Antibody variants against a DUF3006 domain-containing protein

The target was a DUF3006 domain-containing protein from Eubacteriales, possibly a single domain of it, and the binder was an antibody Fv. Every structure and binding outcome described here came from computation, not from measurement.

Target: MKQRAIVDRFEGEFIILECDDGKYIKINRANAPAMVGEGMVVWYEDDRILSIDEAETARQEYDLQKRFERLLGRRNLM

Starting Fv: VH: EVQLVQSGAEVKKPGASVKVSCKASGYIFIRSNLYWVRQAPGQGLEWIGEISPRSGNTNFNEKFKSRATLTVDTSTSTAYLELSSLRSEDTAVYYCARGALLFYWGQGTLVTVSS VL: DIQMTQSPSSLSASVGDRVTITCKASQNVYEALAWFQQKPGKAPKGLIYSADTLQSGVPSRFSGSGSGTDFTLTISSLQPEDFATYYCQQSWAYPLTFGQGTKVEIK

In silico complex, binder last:
Amino acid sequence: MKQRAIVDRFEGEFIILECDDGKYIKINRANAPAMVGEGMVVWYEDDRILSIDEAETARQEYDLQKRFERLLGRRNLM
Amino acid sequence: EVQLVQSGAEVKKPGASVKVSCKASGYIFIRSNLYWVRQAPGQGLEWIGEISPRSGNTNFNEKFKSRATLTVDTSTSTAYLELSSLRSEDTAVYYCARGALLFYWGQGTLVTVSS
Amino acid sequence: DIQMTQSPSSLSASVGDRVTITCKASQNVYEALAWFQQKPGKAPKGLIYSADTLQSGVPSRFSGSGSGTDFTLTISSLQPEDFATYYCQQSWAYPLTFGQGTKVEIK
């Protein structure tokens, strides 16, 4: 069954995914698209990353960017 | 909104180097890789390489590996492509783009190599 | 390197026609295949990613299909603004590679 996870980091030939339950799994880079990167939301099944959830990745990046901009705005207020 | 703004057109002589900039805004710079593509006049698209702003790691098309350098300046959210030992066949429009989120391209930078 | 071959290299069509462009990979790229549209003097514009997923803001007359080595871009009813050059690109393996392009022209 297809499951969602977040790319936590790379270790050698392996991609380390953080699953929704907090557990970590390893996926060999050969079983993933070339463009997979840290912080991306992905769908995986068995030992293969099937796709990047580009919409959710973009949404999470947008939320982080808005939080960052608010912090800078507060620091820069006169 | 996400924007990638590139430096202006350049005219170079064979043997020179060129450095094209790509300034990113509207997203957290270190969270997305940037890649570079070129297009010679009347020709198709050719991938040059990719850089991770977080780690500095790069992946290159072997065709360019000996002459191309990809760098980033995280303090200015800017990526750079430097291409050395220019030849006339390097005349092209050079584009930067966000890696896996291929919705965002720079406007392109024309580099003309002529004697 | 994974070679991407598009067919046809060019085609002439009329407004309202159904247009089909194919892209063949020299190796399995699974579903890591994108389609781009480019008009003269402009940067490429993404249409489809992951073989069949329509990018936000792209008209529903565009569709993609295929997996593995054989992929298709379809325009169900060609519009005047669709006359452009179309490229496929695989992102399964480095180096990333594009098809040679398919120019869609007015008949």

Heavy-chain residues are prefixed H:, light-chain residues L:, and target residues have no prefix. Numbering is sequential along each chain. The site spanned a loop from A30 to M35 with nearby E38, a strand from R48 to I52, and a helical stretch from E54 to Q65. Each trial was built on and compared with the reference, the best design up to that point.

Trial 1 was H:L101Y + L:Y49F + L:Q55P. H:L101 in CDR-H3 and framework residue L:Y49 both lay against E54, while L:Q55 in CDR-L2 had no steady contact. Predicted affinity was higher, and this became the reference. The tyrosine reached along the helix to T57, A58 and E61, L:F49 stayed on E54, and the proline grazed A55. H:F103 also picked up A58. Broader coverage of the helix probably helped, though no swap was isolated.

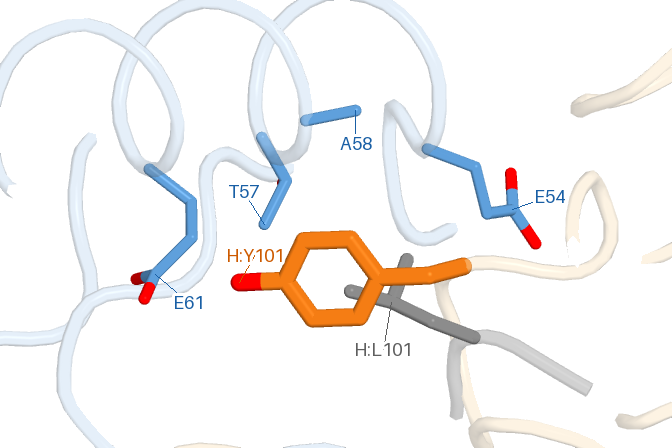
H:L101Y beside E54, T57, A58 and E61, with the old side chain gray, the new one orange and target residues blue. Each close-up shows one of several predicted models, with close polar atoms joined by dashes; the text follows the consensus of the predictions, so the two can differ.

Trial 2, H:A100S + H:F103Y, added hydroxyls in CDR-H3, where the alanine touched M40 and the phenylalanine A55 and A58. The calculation strongly disfavored the pair and could not place the antibody reliably. Polar groups may be costly against these nonpolar partners.

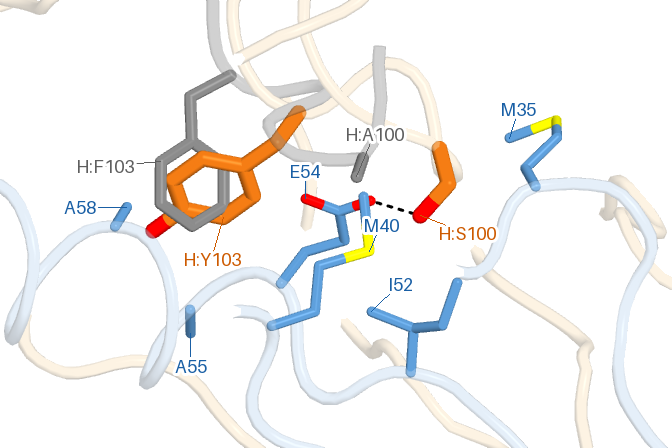
H:A100S + H:F103Y with target residues M35, M40, I52, E54, A55 and A58.

Trial 3 combined H:R98K + L:Y94L. The CDR-H3 arginine only brushed E61, and the CDR-L3 tyrosine rested on A34 and M35, hydrogen-bonding to the M35 backbone. The design ranked about level, so the reference stood. The lysine formed a salt bridge with E61 and H:I28 reached L64 and Q65, but the leucine held only A34 and H:Y101 left T57 and A58. Gains and losses may have cancelled.

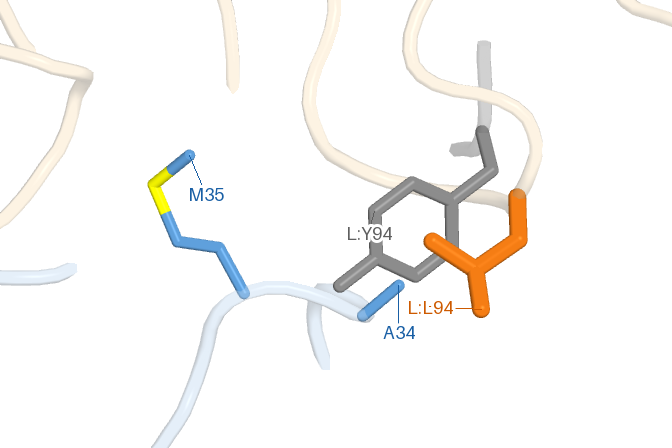
L:Y94L beside target residues A34 and M35.

Trial 4 was H:Y101L + L:Y30L + L:W92Q. H:Y101 covered the helix, and L:Y30 in CDR-L1 touched L50 and hydrogen-bonded to R48. L:W92 in CDR-L3 spread over N31, A32, P33 and R48, its backbone bonded to A34. These swaps were predicted to weaken binding greatly, and no trustworthy complex emerged. Since the starting design had managed with H:L101, losing the broad light-chain rings was the likelier cause.

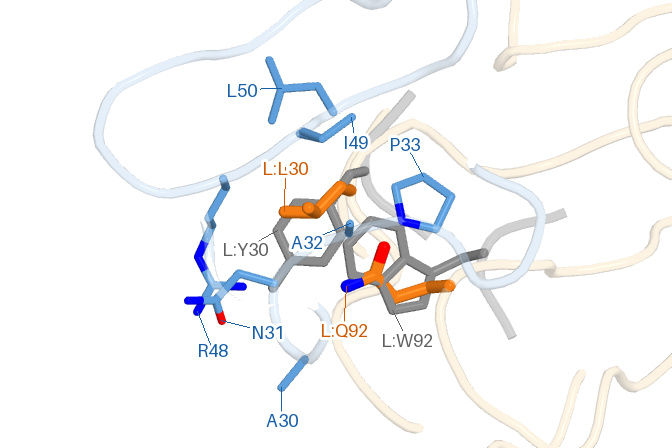
L:W92Q + L:Y30L with target residues A30 to P33 and R48 to L50.

Trial 5 was H:R98K + L:A32S + L:Y94F. The arginine and tyrosine sat as before, and L:A32 in CDR-L1 made a backbone hydrogen bond with L50. The calculation favored this set, making it the reference. H:K98 again paired with E61, L:F94 lay on A34, and L:S32 lightly touched P33 and L50. H:Y101 traded T57 and A58 for a hydrogen bond to the I52 backbone, and H:A100 moved from M40 to E54. Because trial 3 shared the lysine, the difference pointed to the serine, the phenylalanine or both.

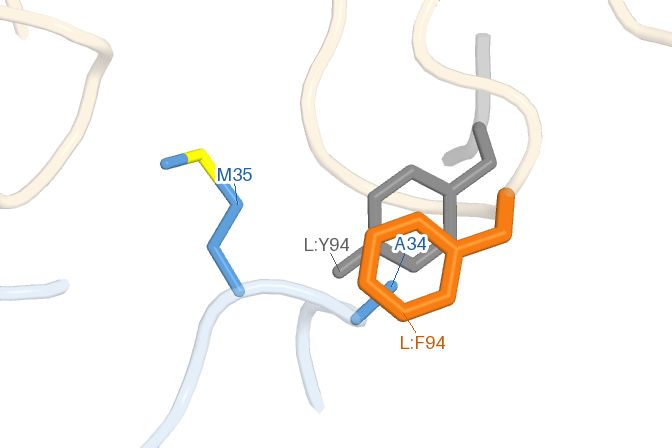
L:Y94F beside target residues A34 and M35.

Trial 6 introduced H:S32K + H:Y35W + H:Y104W. In CDR-H1, the serine skimmed E61 and H:Y35 leaned on M35, while H:Y104 in CDR-H3 just reached E54 and A58. The variant ranked far worse, with no dependable binding mode. All three side chains grew, so crowding may have outweighed any attraction between lysine and E61.

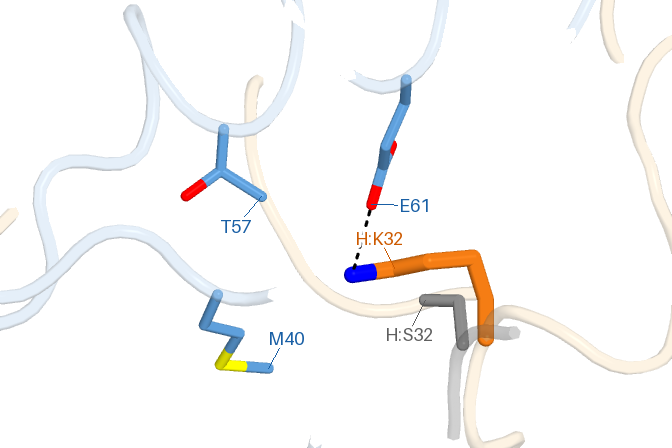
H:S32K with target residues M40, T57 and E61.

Trial 7 paired L:F49L + L:S91I. The phenylalanine rested on E54, and the CDR-L3 serine touched M35 while bonding to A34 backbone to backbone. Binding was predicted to strengthen, and both swaps were carried forward. The new residues kept those contacts, and L:S32 settled onto P33 as L:L96 eased off M35. Isoleucine plausibly suited the greasy methionine better than serine had, and position L:49 evidently did not need a ring.

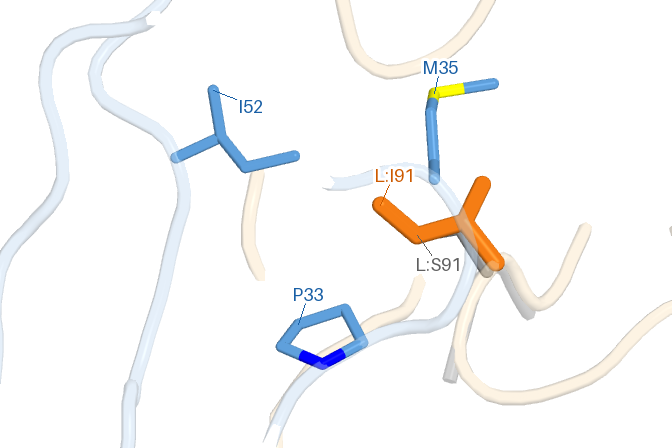
L:S91I with target residues P33, M35 and I52.

Trial 8 was H:R54K + H:Y104V. The CDR-H2 arginine formed a salt bridge with E38, and the tyrosine sat at the fringe of E54 and A58. Predicted affinity was lower. Lysine preserved the bridge, whereas valine had no steady contact. Either arginine's broader charged head or the tyrosine's bulk may have been missed.

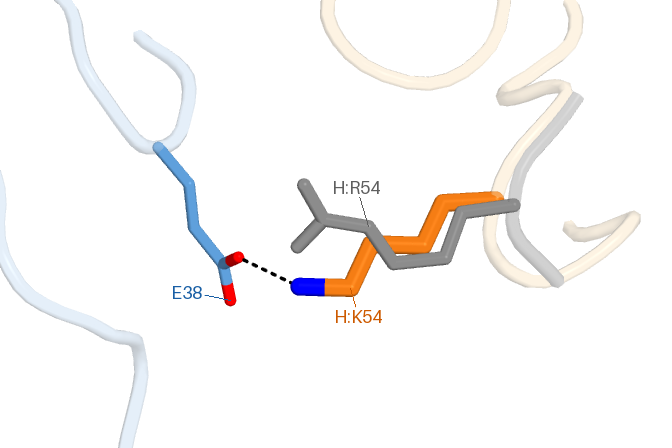
H:R54K beside target residue E38.

Trial 9 combined H:F103E + L:I91G + L:F94Y, whose original residues lay against E54, M35 and A34, respectively. It was heavily disfavored by the calculation. The glutamate put a negative charge next to E54, and the glycine kept the backbone bond to A34 but gave up M35. The tyrosine added a hydrogen bond to the A34 backbone, apparently too little to offset the repulsion and lost packing.

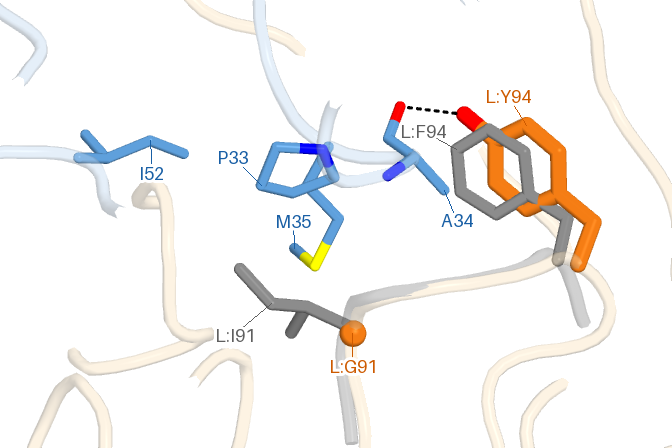
L:I91G + L:F94Y with target residues P33, A34, M35 and I52.

Trial 10 was H:G26N + H:L102I. The CDR-H1 glycine grazed Q65, and the CDR-H3 leucine sat against M35. Predicted affinity fell sharply. The contacts were unchanged and offered no explanation, although replacing glycine or adding a beta-branched side chain can strain a loop.

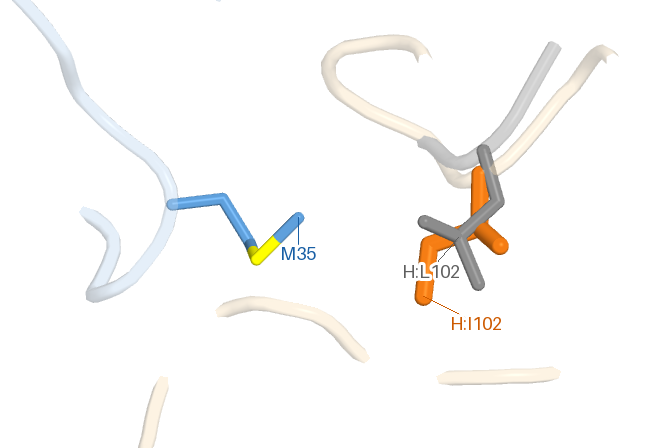
H:L102I beside target residue M35.

Trial 11 brought together H:Y27W + H:K98R + H:Y104F. H:Y27 in CDR-H1 made a backbone hydrogen bond to Q65, the lysine paired with E61, and H:Y104 bordered E54 and A58. The result ranked much worse and lacked a credible docked structure. Earlier references had tolerated the arginine, which cast more suspicion on the bulkier tryptophan or the missing hydroxyl.

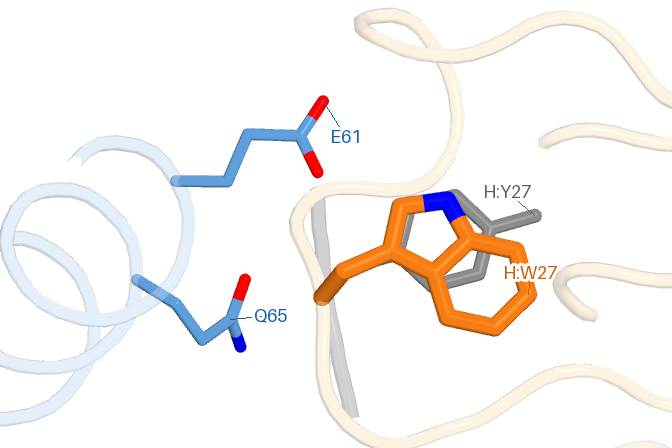
H:Y27W with target residues E61 and Q65.

Trial 12, H:Y35P + L:Y30H, replaced tyrosines lying on M35 and R48, respectively. The pair was predicted to weaken binding. Histidine stayed on R48 and hydrogen-bonded to it, but proline scarcely reached M35. H:I28 and H:R31 shifted from L64 to E61, where H:R31 replaced H:K98 in the salt bridge. Thinner cover on M35 and this slippage probably both counted.

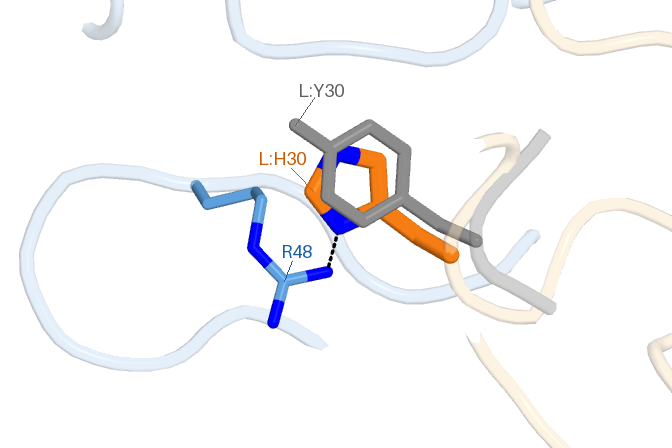
L:Y30H beside target residue R48.

Trial 13 altered CDR-L3 with L:A93H + L:F94H + L:L96I. The alanine brushed A34, the phenylalanine rested on it, and the leucine brushed M35. Predicted affinity was essentially unchanged, and the swaps were dropped. The histidines kept similar contacts and isoleucine sat more firmly on M35, while L:S32 slipped off P33. This end of the loop seemed fairly tolerant.

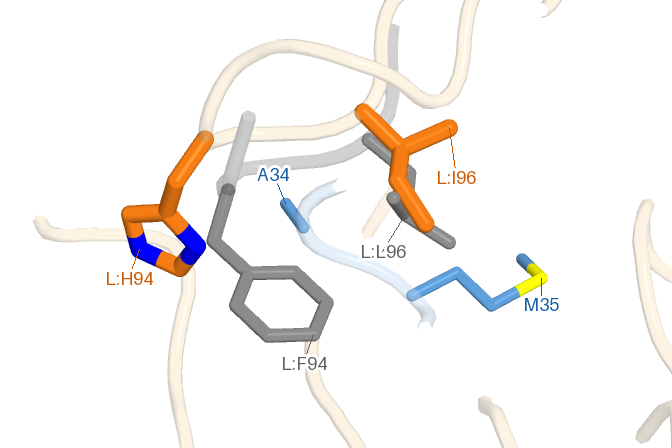
L:F94H + L:L96I with target residues A34 and M35.

Trial 14 was L:A93S + L:L96V, at the same marginal contacts with A34 and M35. It ranked better and became the reference. Both new side chains remained peripheral, but in CDR-L1, L:Y30 and L:E31 closed onto L50, and L:E31 made a backbone hydrogen bond with it. The benefit was probably indirect, through better seating against the strand.

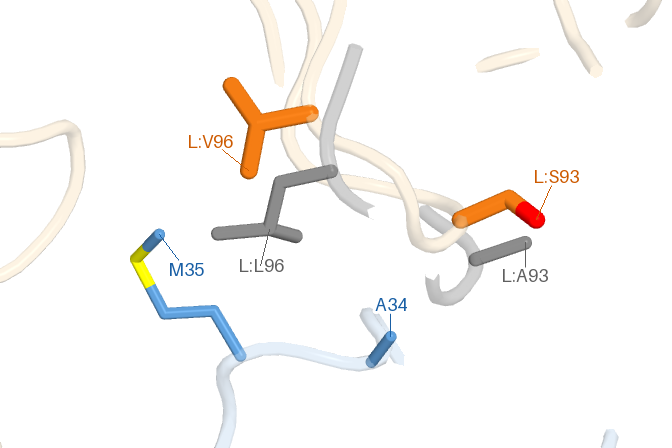
L:A93S + L:L96V with target residues A34 and M35.

Trial 15 was H:L102F + H:F103A, where the leucine touched M35 and the phenylalanine E54. The calculation disfavored it. Both positions kept their partners, but L:I91 lost contact with I52. Moving bulk along CDR-H3 may have disturbed the neighboring light-chain packing.

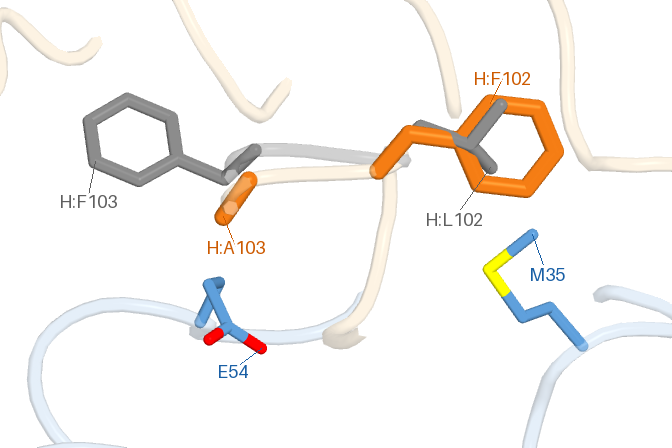
H:F103A + H:L102F with target residues M35 and E54.

The best design was that of trial 14, which ranked far better than the start and had a confidently predicted interface. It carried H:R98K + H:L101Y + L:A32S + L:Y49L + L:Q55P + L:S91I + L:A93S + L:Y94F + L:L96V.

Final Fv: VH: EVQLVQSGAEVKKPGASVKVSCKASGYIFIRSNLYWVRQAPGQGLEWIGEISPRSGNTNFNEKFKSRATLTVDTSTSTAYLELSSLRSEDTAVYYCAKGAYLFYWGQGTLVTVSS VL: DIQMTQSPSSLSASVGDRVTITCKASQNVYESLAWFQQKPGKAPKGLILSADTLPSGVPSRFSGSGSGTDFTLTISSLQPEDFATYYCQQIWSFPVTFGQGTKVEIK

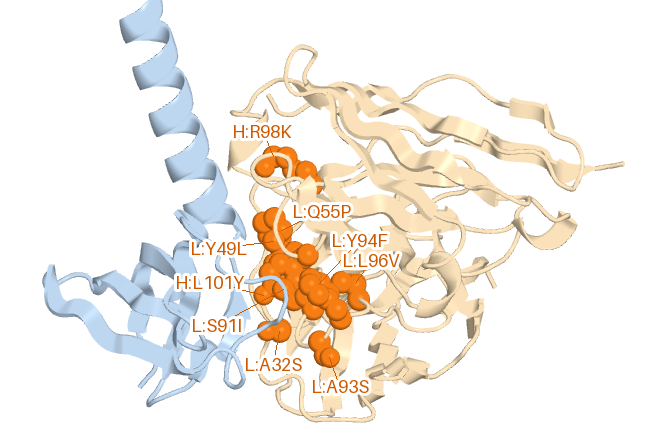
The final complex, with the target pale blue, the binder pale orange and side chains that differ from the start as orange spheres.

With the caveat that swaps were always tested in groups, the predictions favor nonpolar cover around A34 and M35 from H:Y35, H:L102, L:I91 and L:F94, with small residues at L:93 and L:96. They favor broad rings at L:W92 and L:Y30 over the loop and R48, and backbone hydrogen bonds from L:I91 and L:W92 to A34 and from L:E31 and L:S32 to L50. Charges are best matched, with H:K98 at E61, H:R54 at E38 and L:E31 at K2. Around I52 and E54, the preferred set is a small H:A100, aromatic H:Y101 and H:F103, and aliphatic L:L49, while H:I28 covers L64 farther along the helix. The calculations argue against an acid beside E54, against stripping side chains from M35 or the light-chain rings from R48, and against extra bulk in CDR-H1. Every trial that altered H:L102, H:F103 or H:Y104 ranked worse, so those are best left alone.